# Fitting a Nanobody to a Fungal ACB Domain

The surface covered by this nanobody was mostly helical, with a rim of loops and a mixture of aromatic, aliphatic and polar side chains. It belonged to an ACB domain-containing protein from Clavicipitaceae. Nothing here was measured: structures and outcomes alike are computed predictions.

Target sequence: MPAKPFTPTDNEAFNQAVAAANKFSDEGVQVSKDDQLRLYGLFKFSIGEEAPKGGLFDPTRRYMYDAYKKVVDEGKTVKEAQDEYVALVDKLKASGDKA

Starting nanobody: QVQLQESGGGLVQAGGSLRLSCAASERNIFILNYGWFRQGPGKEREFAAAIDLSDGSTYYADSVKGRFTISRDNDKNTVYLQMNSLKPDDTAVYYCAADRVYVPGNPYDPSDYNYWGQGTQVTVSS

The two are predicted to dock like this:
């Protein structure tokens, strides 16, 4: 039967940040459009997967692919992408507490 | 914040067909998965079908495989559930759900969906 699409990495801080981000909607944390795309791009790169190159007429797929491509073009290591994901999740969680 | 609205429910004879639609409001949010879940009389909510918008993969509960088809309108932010060969056991309230793009979700797990519609009743008579 179906398995979860995310296999935890050996980076526990990153794994915990993913779990925290998964709760943002339940906790009322607002995530801007830009931050949503940044988290997506960082996530795909952090787990060693390419974002699917979507159909040309699907803006959502295009934005998602472009977000991933931006992380690739920045020349980050996987560890650096994982660290940035953690930092962004922590920032968003702190901002949501003040809302 | 995404708002989801289902339509297309109703009363149908066994063996018939219905097409459910789910329209998402166009806000500043990106959706990874759309899912359809259903809750029949006296039953727990159960997974029916899902589509992953990043790659187009589709997922179905064993109970609906071959009879239901989930699809997306590329020109609109609308997801459909085509339901054929309907049976009385398909009687349920059908809920559309959506999962955000920035966190991986299990398309089968209702707890991984952030946004839910109000539901639309499907009743299949004998």

Numbering is sequential along each chain and follows no antibody scheme. Each variant was made from, and compared with, the best design so far, called the baseline. The first baseline, the starting nanobody, could not be placed confidently on the target.

## 1. D99K

D99K reversed a charge in the nanobody's CDR3, where the aspartate's contacts were unknown. The variant ranked lower and was dropped. It also lacked a reliable pose, so no contact explained the result.

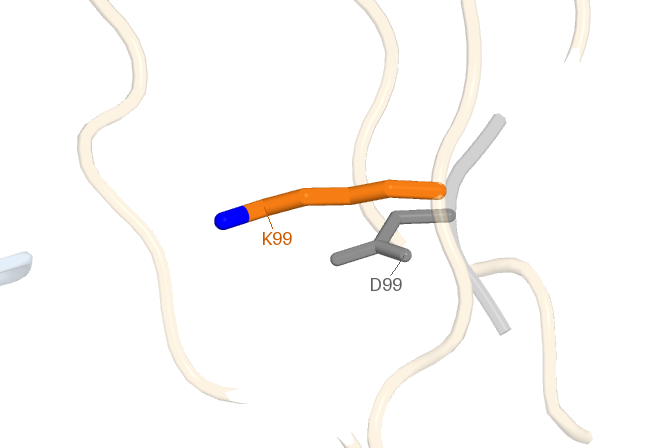
D99K, with no target residue near enough to draw; close-ups show the old side chain in gray, the new one in orange and target residues in blue. These views use one predicted model apiece and draw its polar contacts as dashes; the text follows the consensus of the predictions, so the two can differ.

## 2. N106R/Y108L

N106R/Y108L added a positive charge to CDR3 and removed an aromatic ring, at positions with no assignable partners. Predicted binding was weaker, and the starting design remained the baseline. The complex was still too uncertain to suggest a reason.

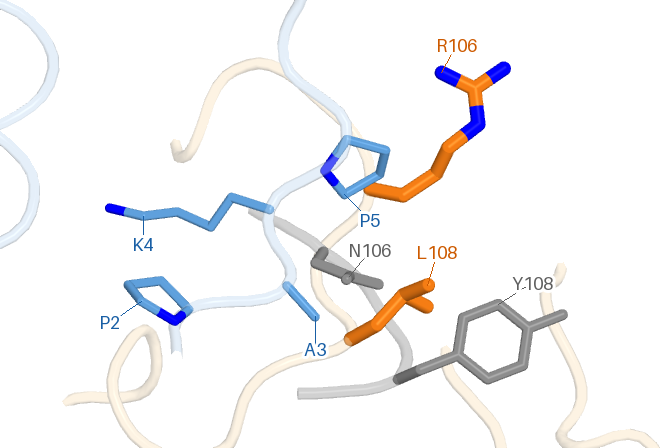
N106R/Y108L beside target P2, A3, K4 and P5.

## 3. I29F/D55G

I29F/D55G enlarged a hydrophobic residue in CDR1 and removed an acidic side chain from CDR2, neither with known contacts. The variant ranked higher and became the baseline.

A defined pose emerged. F29 lay against target K33 and made a backbone hydrogen bond to target Q36, while G55 grazed target K44 and P52. An aromatic ring suits the hydrocarbon stem of a lysine, and glycine may have let CDR2 settle, but their contributions could not be separated.

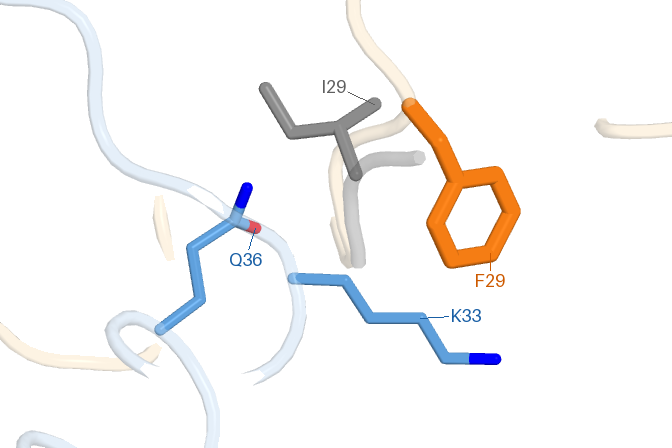
I29F with target K33 and Q36.

## 4. G105L/N114D

G105L/N114D altered CDR3, where G105 brushed target K4 and N114 hydrogen-bonded to target S25. The predicted effect was positive, and both mutations were carried forward.

L105 found no lasting partner, whereas D114 kept the bond to target S25 and also packed against it. A carboxylate is a good acceptor for a serine hydroxyl, which may have helped. Elsewhere, binder N74 moved its hydrogen bond from the backbone of target F57 to D58, and binder L53 left target R61.

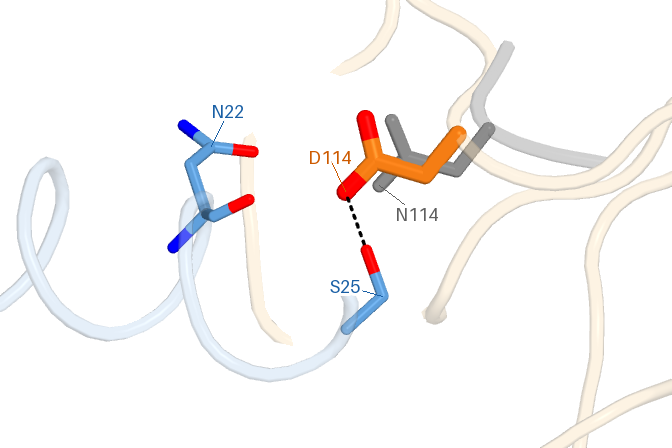
N114D with target N22 and S25.

## 5. F30D/Y102P

F30D/Y102P replaced two aromatic residues. F30 in CDR1 rested on target Q36; Y102 in CDR3 sat among target A21, Q36, L39 and Y40, with a backbone hydrogen bond to target Y85. The variant ranked far lower and was discarded.

No dependable pose remained. Lost aromatic packing was a likely cause, and proline, which lacks an amide hydrogen and restricts the backbone, may also have distorted the loop.

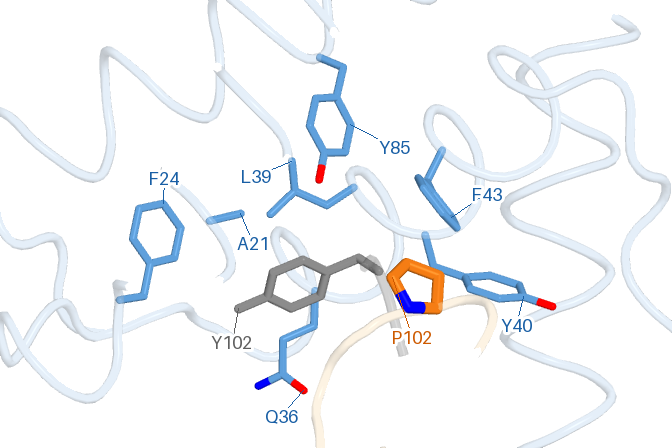
Y102P laid onto the baseline's pose, among target A21, F24, Q36, L39, Y40, F43 and Y85.

## 6. R100I/S111I

R100I/S111I put two branched hydrophobic residues into CDR3. R100 had hydrogen-bonded to the backbone of target A21 and N22 and leaned on N22; S111 had no persistent contact. Predicted binding was much weaker, so the baseline stood.

The nanobody could no longer be placed with confidence. Isoleucine cannot replace arginine's side-chain hydrogen bonds, which may have mattered in this baseline, though bulk at position 111 could equally have disturbed the loop.

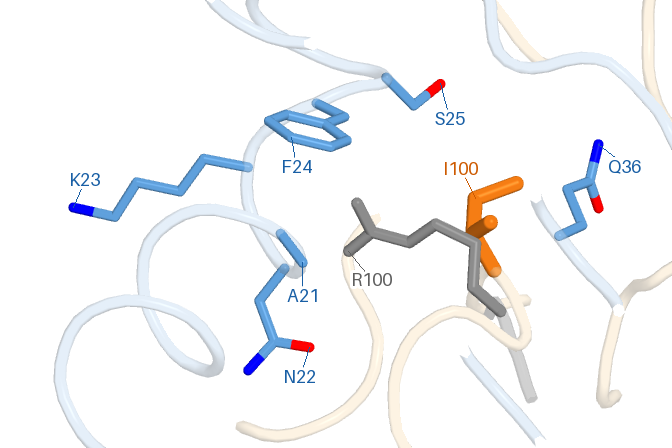
R100I near target A21, N22, K23, F24, S25 and Q36.

## 7. D99K

D99K was now made in a baseline where the CDR3 aspartate lightly touched target N22. It ranked better and was kept.

K99 hydrogen-bonded to target N22, plausibly because lysine offers a donor on a long, flexible arm. Binder R100 stopped packing there. In CDR2, L53 gained a backbone hydrogen bond to target R61 and S54 settled against target Y40, while binder N74 returned from target D58 to the F57 backbone. The same mutation had ranked lower in the starting design, so its value apparently depended on the intervening changes.

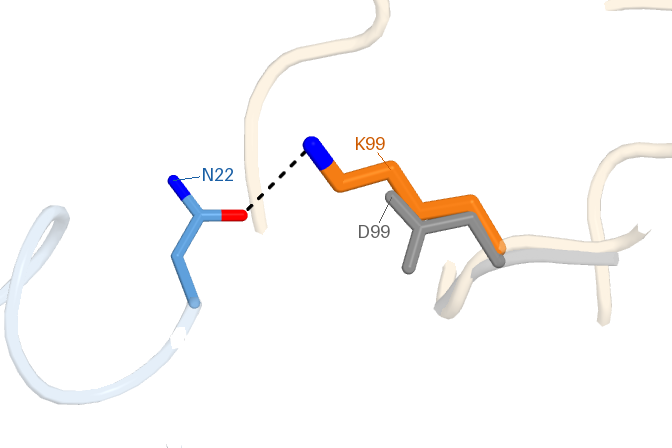
D99K with target N22.

## 8. Y102A

Y102A cut a CDR3 side chain back to a methyl group. The tyrosine had been surrounded by target A21, F24, V31, Q36, L39 and Y40, with a backbone hydrogen bond to target Y85. The predicted effect was strongly negative, and tyrosine stayed.

The pose became uncertain. This single mutation isolated the importance of Y102, whose ring probably anchored the loop in a largely hydrophobic pocket that alanine could not fill.

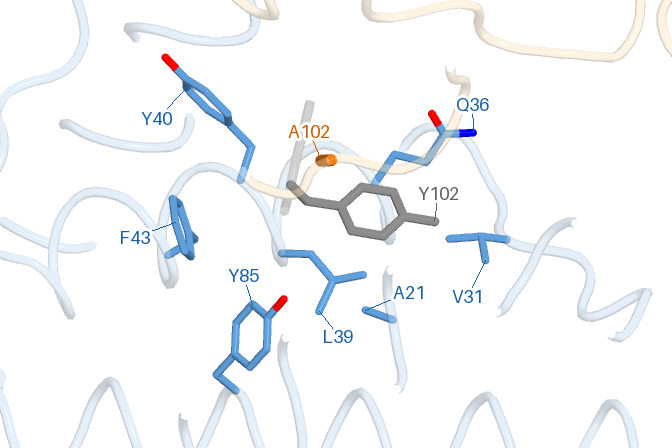
Y102A among target A21, V31, Q36, L39, Y40, F43 and Y85.

## 9. R100V/S111G

R100V/S111G shortened two CDR3 residues. By now R100 only skimmed target F24 and S25, and S111 still had no stable partner. Predicted binding was stronger, making this the new baseline.

Neither new residue held a target contact, although binder N74 switched its hydrogen bond from target F57 to T60. The contacts did not explain the gain. The contrast with variant 6 might reflect smaller side chains suiting the loop, or K99 having taken over at target N22.

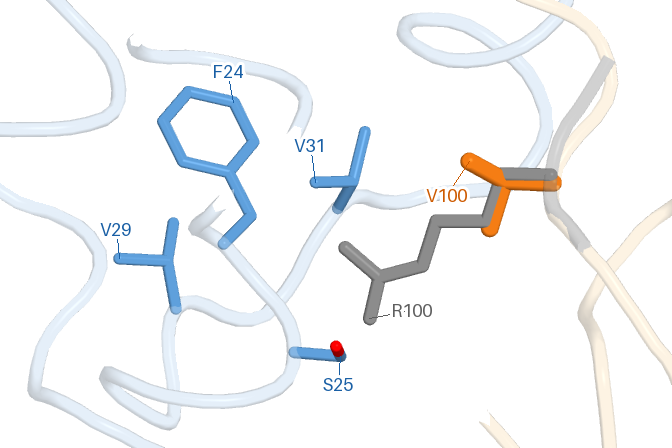
R100V near target F24, S25, V29 and V31.

## 10. Y59S/V101F

Y59S/V101F removed a ring from CDR2 and added one to CDR3. Y59 had rested against target A3, and V101 against target Y40 and M64. The pair ranked far worse and was set aside.

The pose shifted, with F101 meeting target F24 and V31 instead and S59 left without a partner. Binder L53 gained packing on target T60, but I31 lost target L37, S54 its backbone bond to target Y40, and R72 its salt bridge to target D58. Phenylalanine may have been too large for the valine's space, though Y59S could have contributed.

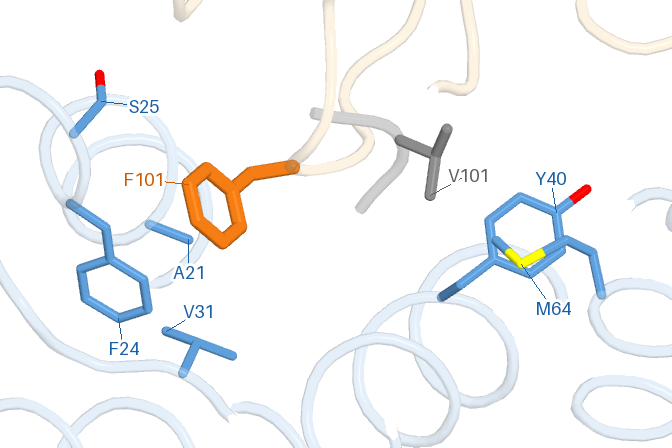
V101F with target A21, F24, S25, V31, Y40 and M64.

## 11. L53Y/Y102G

L53Y/Y102G enlarged the CDR2 leucine lying on target M64 and removed the CDR3 side chain from the pocket around target F24, L39 and Y40. Predicted binding was far weaker, and neither mutation was retained.

No convincing placement was found. As with Y102A, an emptied pocket could account for this, leaving the effect of L53Y unknown.

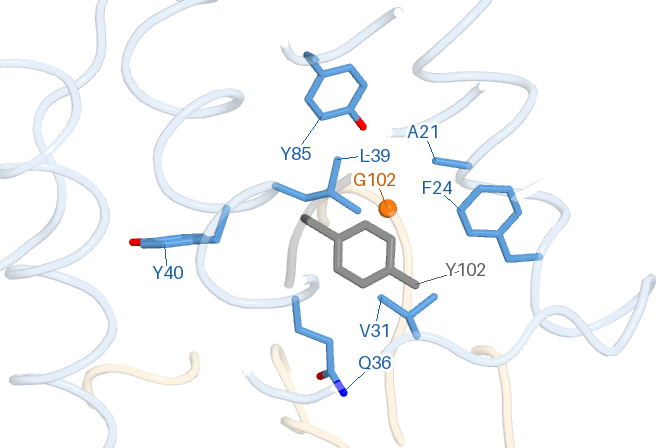
Y102G laid onto the baseline's pose, among target A21, F24, V31, Q36, L39, Y40 and Y85.

## 12. Y108L/Y115L

Y108L/Y115L replaced CDR3 tyrosines that lay against target A3 and S25, respectively. The ranking hardly moved, and the baseline was retained.

L108 had no steady partner, and L115 only grazed target S25. Binder D114 lost its hold on that serine and approached the like-charged target D26, while binder L53 gained packing on target R61. The lost contacts were probably minor or offset by this gain.

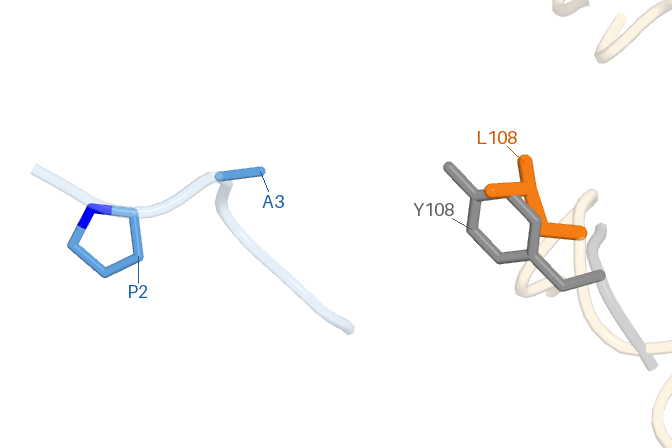
Y108L beside target P2 and A3.

## 13. Y108I

Y108I changed only the CDR3 tyrosine resting on target A3. The predicted effect was neutral, and the mutation was not adopted.

I108 made glancing contact with target M1, and binder L53 again reached target R61. The ring's contact with the target's N-terminal segment appeared dispensable.

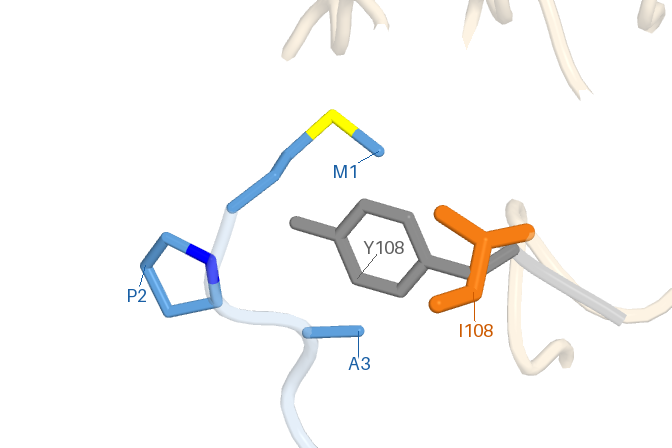
Y108I beside target M1, P2 and A3.

## 14. S54L/Y102F

S54L/Y102F took hydroxyl groups from both CDR2 and CDR3. S54 had made a backbone hydrogen bond to target Y40, which also lined the pocket holding Y102. The variant ranked much lower, leaving the baseline unchanged.

L54 pressed against target Y40, F43 and K44, with a backbone bond to K44. F102 kept the tyrosine's contacts except target Y40, and binder N74 moved its hydrogen bond from target T60 to F57. The leucine's added packing evidently did not suffice. Crowding at position 54, loss of the tyrosine hydroxyl, or both could have been responsible.

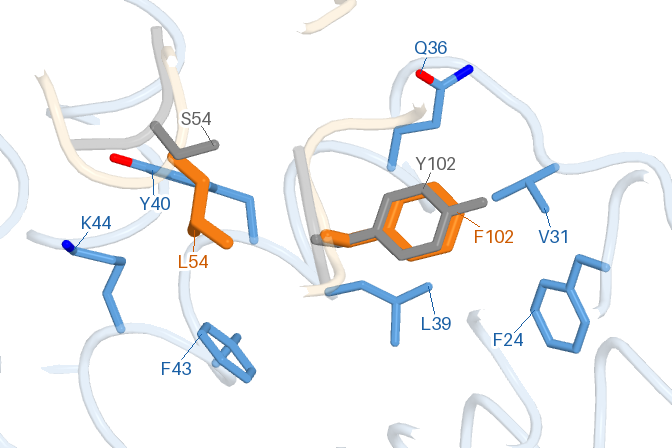
S54L/Y102F with target F24, V31, Q36, L39, Y40, F43 and K44.

## 15. S54V/Y115R

S54V/Y115R replaced the CDR2 serine bonded to target Y40 and the CDR3 tyrosine lying on target S25. Its predicted effect was large and negative, so it was dropped.

V54 packed against target Y40 and F43 and made a backbone bond to K44. R115 hydrogen-bonded to target S25, binder N28 bonded to target Q30, and binder R72 moved clear of the like-charged target R61. These seemingly favorable contacts did not explain the result, but the parallel with variant 14 suggested that position 54 tolerated bulk poorly.

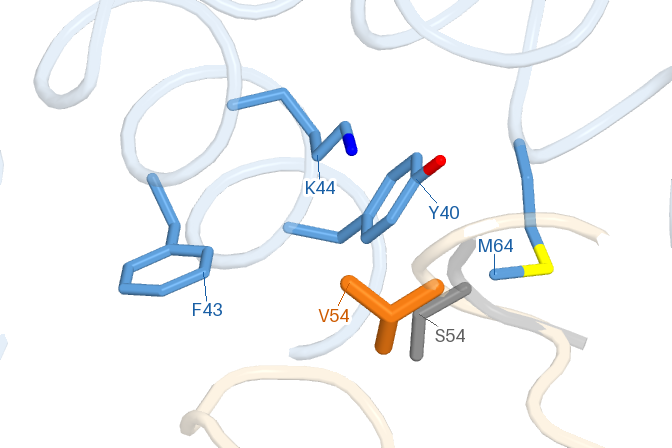
S54V with target Y40, F43, K44 and M64.

## 16. F29N/I31V

F29N/I31V trimmed CDR1. F29 had lain on target K33 and I31 on target L37 and M64, each with a backbone hydrogen bond to target Q36. Predicted binding was about the same, and the baseline stayed.

N29 had no lasting contact, while V31 met target T60 and M64. Binder Y102 lost its contact with target V31. The tolerance of asparagine suggested that the F29 ring was not essential at this stage.

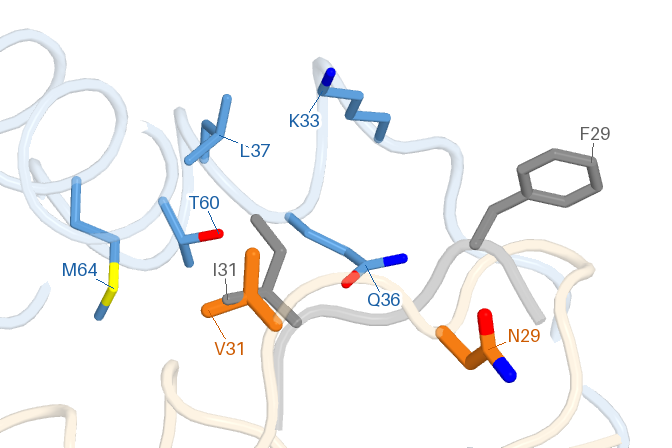
F29N/I31V with target K33, Q36, L37, T60 and M64.

## 17. S54P/Y115L

S54P/Y115L changed the CDR2 residue with a backbone bond to target Y40 and the CDR3 ring against target S25. It ranked far worse and was not kept.

The pose was no longer well defined. Because Y115L had been tolerated in variant 12, proline was the likelier cause, perhaps by constraining the CDR2 backbone beside target Y40.

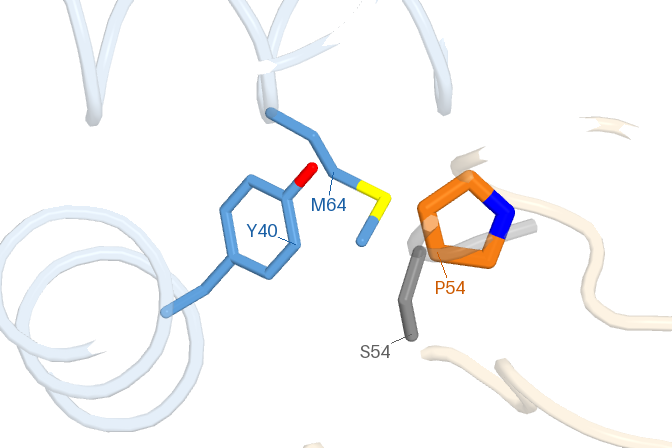
S54P near target Y40 and M64.

## 18. I31L/Y59L

I31L/Y59L placed leucines in CDR1 and CDR2. I31 had engaged target Q36, L37 and M64, and Y59 had touched target A3. The variant ranked about level with the baseline and did not replace it.

L31 packed against the same target residues, as might be expected of an isomer, though without the backbone bond. L59 had no stable partner, and the hydrogen bonds from binder N74 to target T60 and binder D114 to target S25 disappeared. The tolerated loss of Y59 pointed toward V101F as the larger problem in variant 10.

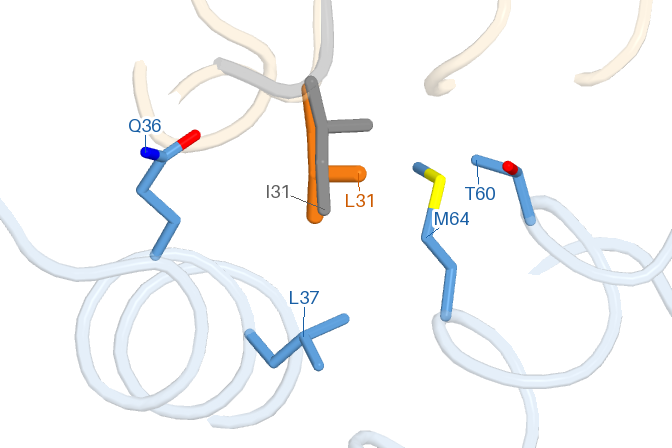
I31L with target Q36, L37, T60 and M64.

## What the target wants from a binder

The best design was variant 9, carrying I29F/D55G/D99K/R100V/G105L/S111G/N114D. It ranked far higher than the start and had a confidently predicted interface.

Final nanobody: QVQLQESGGGLVQAGGSLRLSCAASERNFFILNYGWFRQGPGKEREFAAAIDLSGGSTYYADSVKGRFTISRDNDKNTVYLQMNSLKPDDTAVYYCAAKVVYVPLNPYDPGDYDYWGQGTQVTVSS

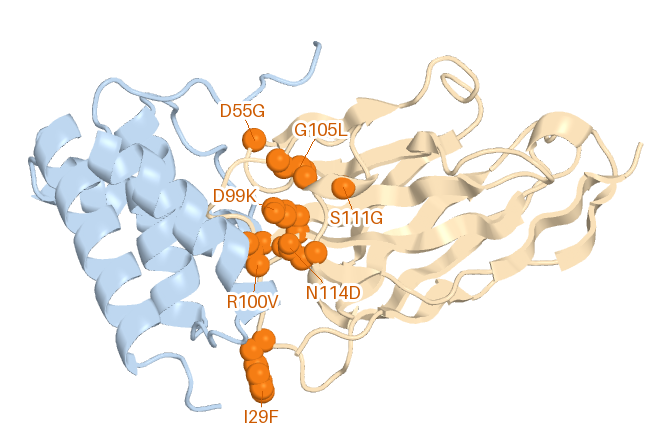
The whole final complex, with the target in pale blue, the binder in pale orange and side chains that differ from the start as orange spheres.

Above all, the predictions favored tyrosine at binder position 102, in the pocket formed by target A21, F24, V31, Q36, L39 and Y40. Compact hydrophobic neighbors extended that core: V101 on target Y40 and M64, and the unmutated V103 on target A21 and N22 and P104 on target F6, V18 and F43.

Around the core, they favored lysine at binder position 99 to reach target N22, a small serine at 54 beside target Y40, and an aliphatic residue at 31 against target M64. Framework R72 supplied a salt bridge to target D58, though it was never varied. Glycines at binder positions 55 and 111, valine at 100, leucine at 105 and aspartate at 114 arrived in favorable pairs, without individual credit. The binder's rings at 29, 59, 108 and 115 could be replaced in some variants with little predicted change.

The predictions argued most clearly against shrinking binder Y102. On the evidence of paired mutations, they also argued against a large ring at 101 and against leucine, valine or proline at 54, even where the replacement made new contacts.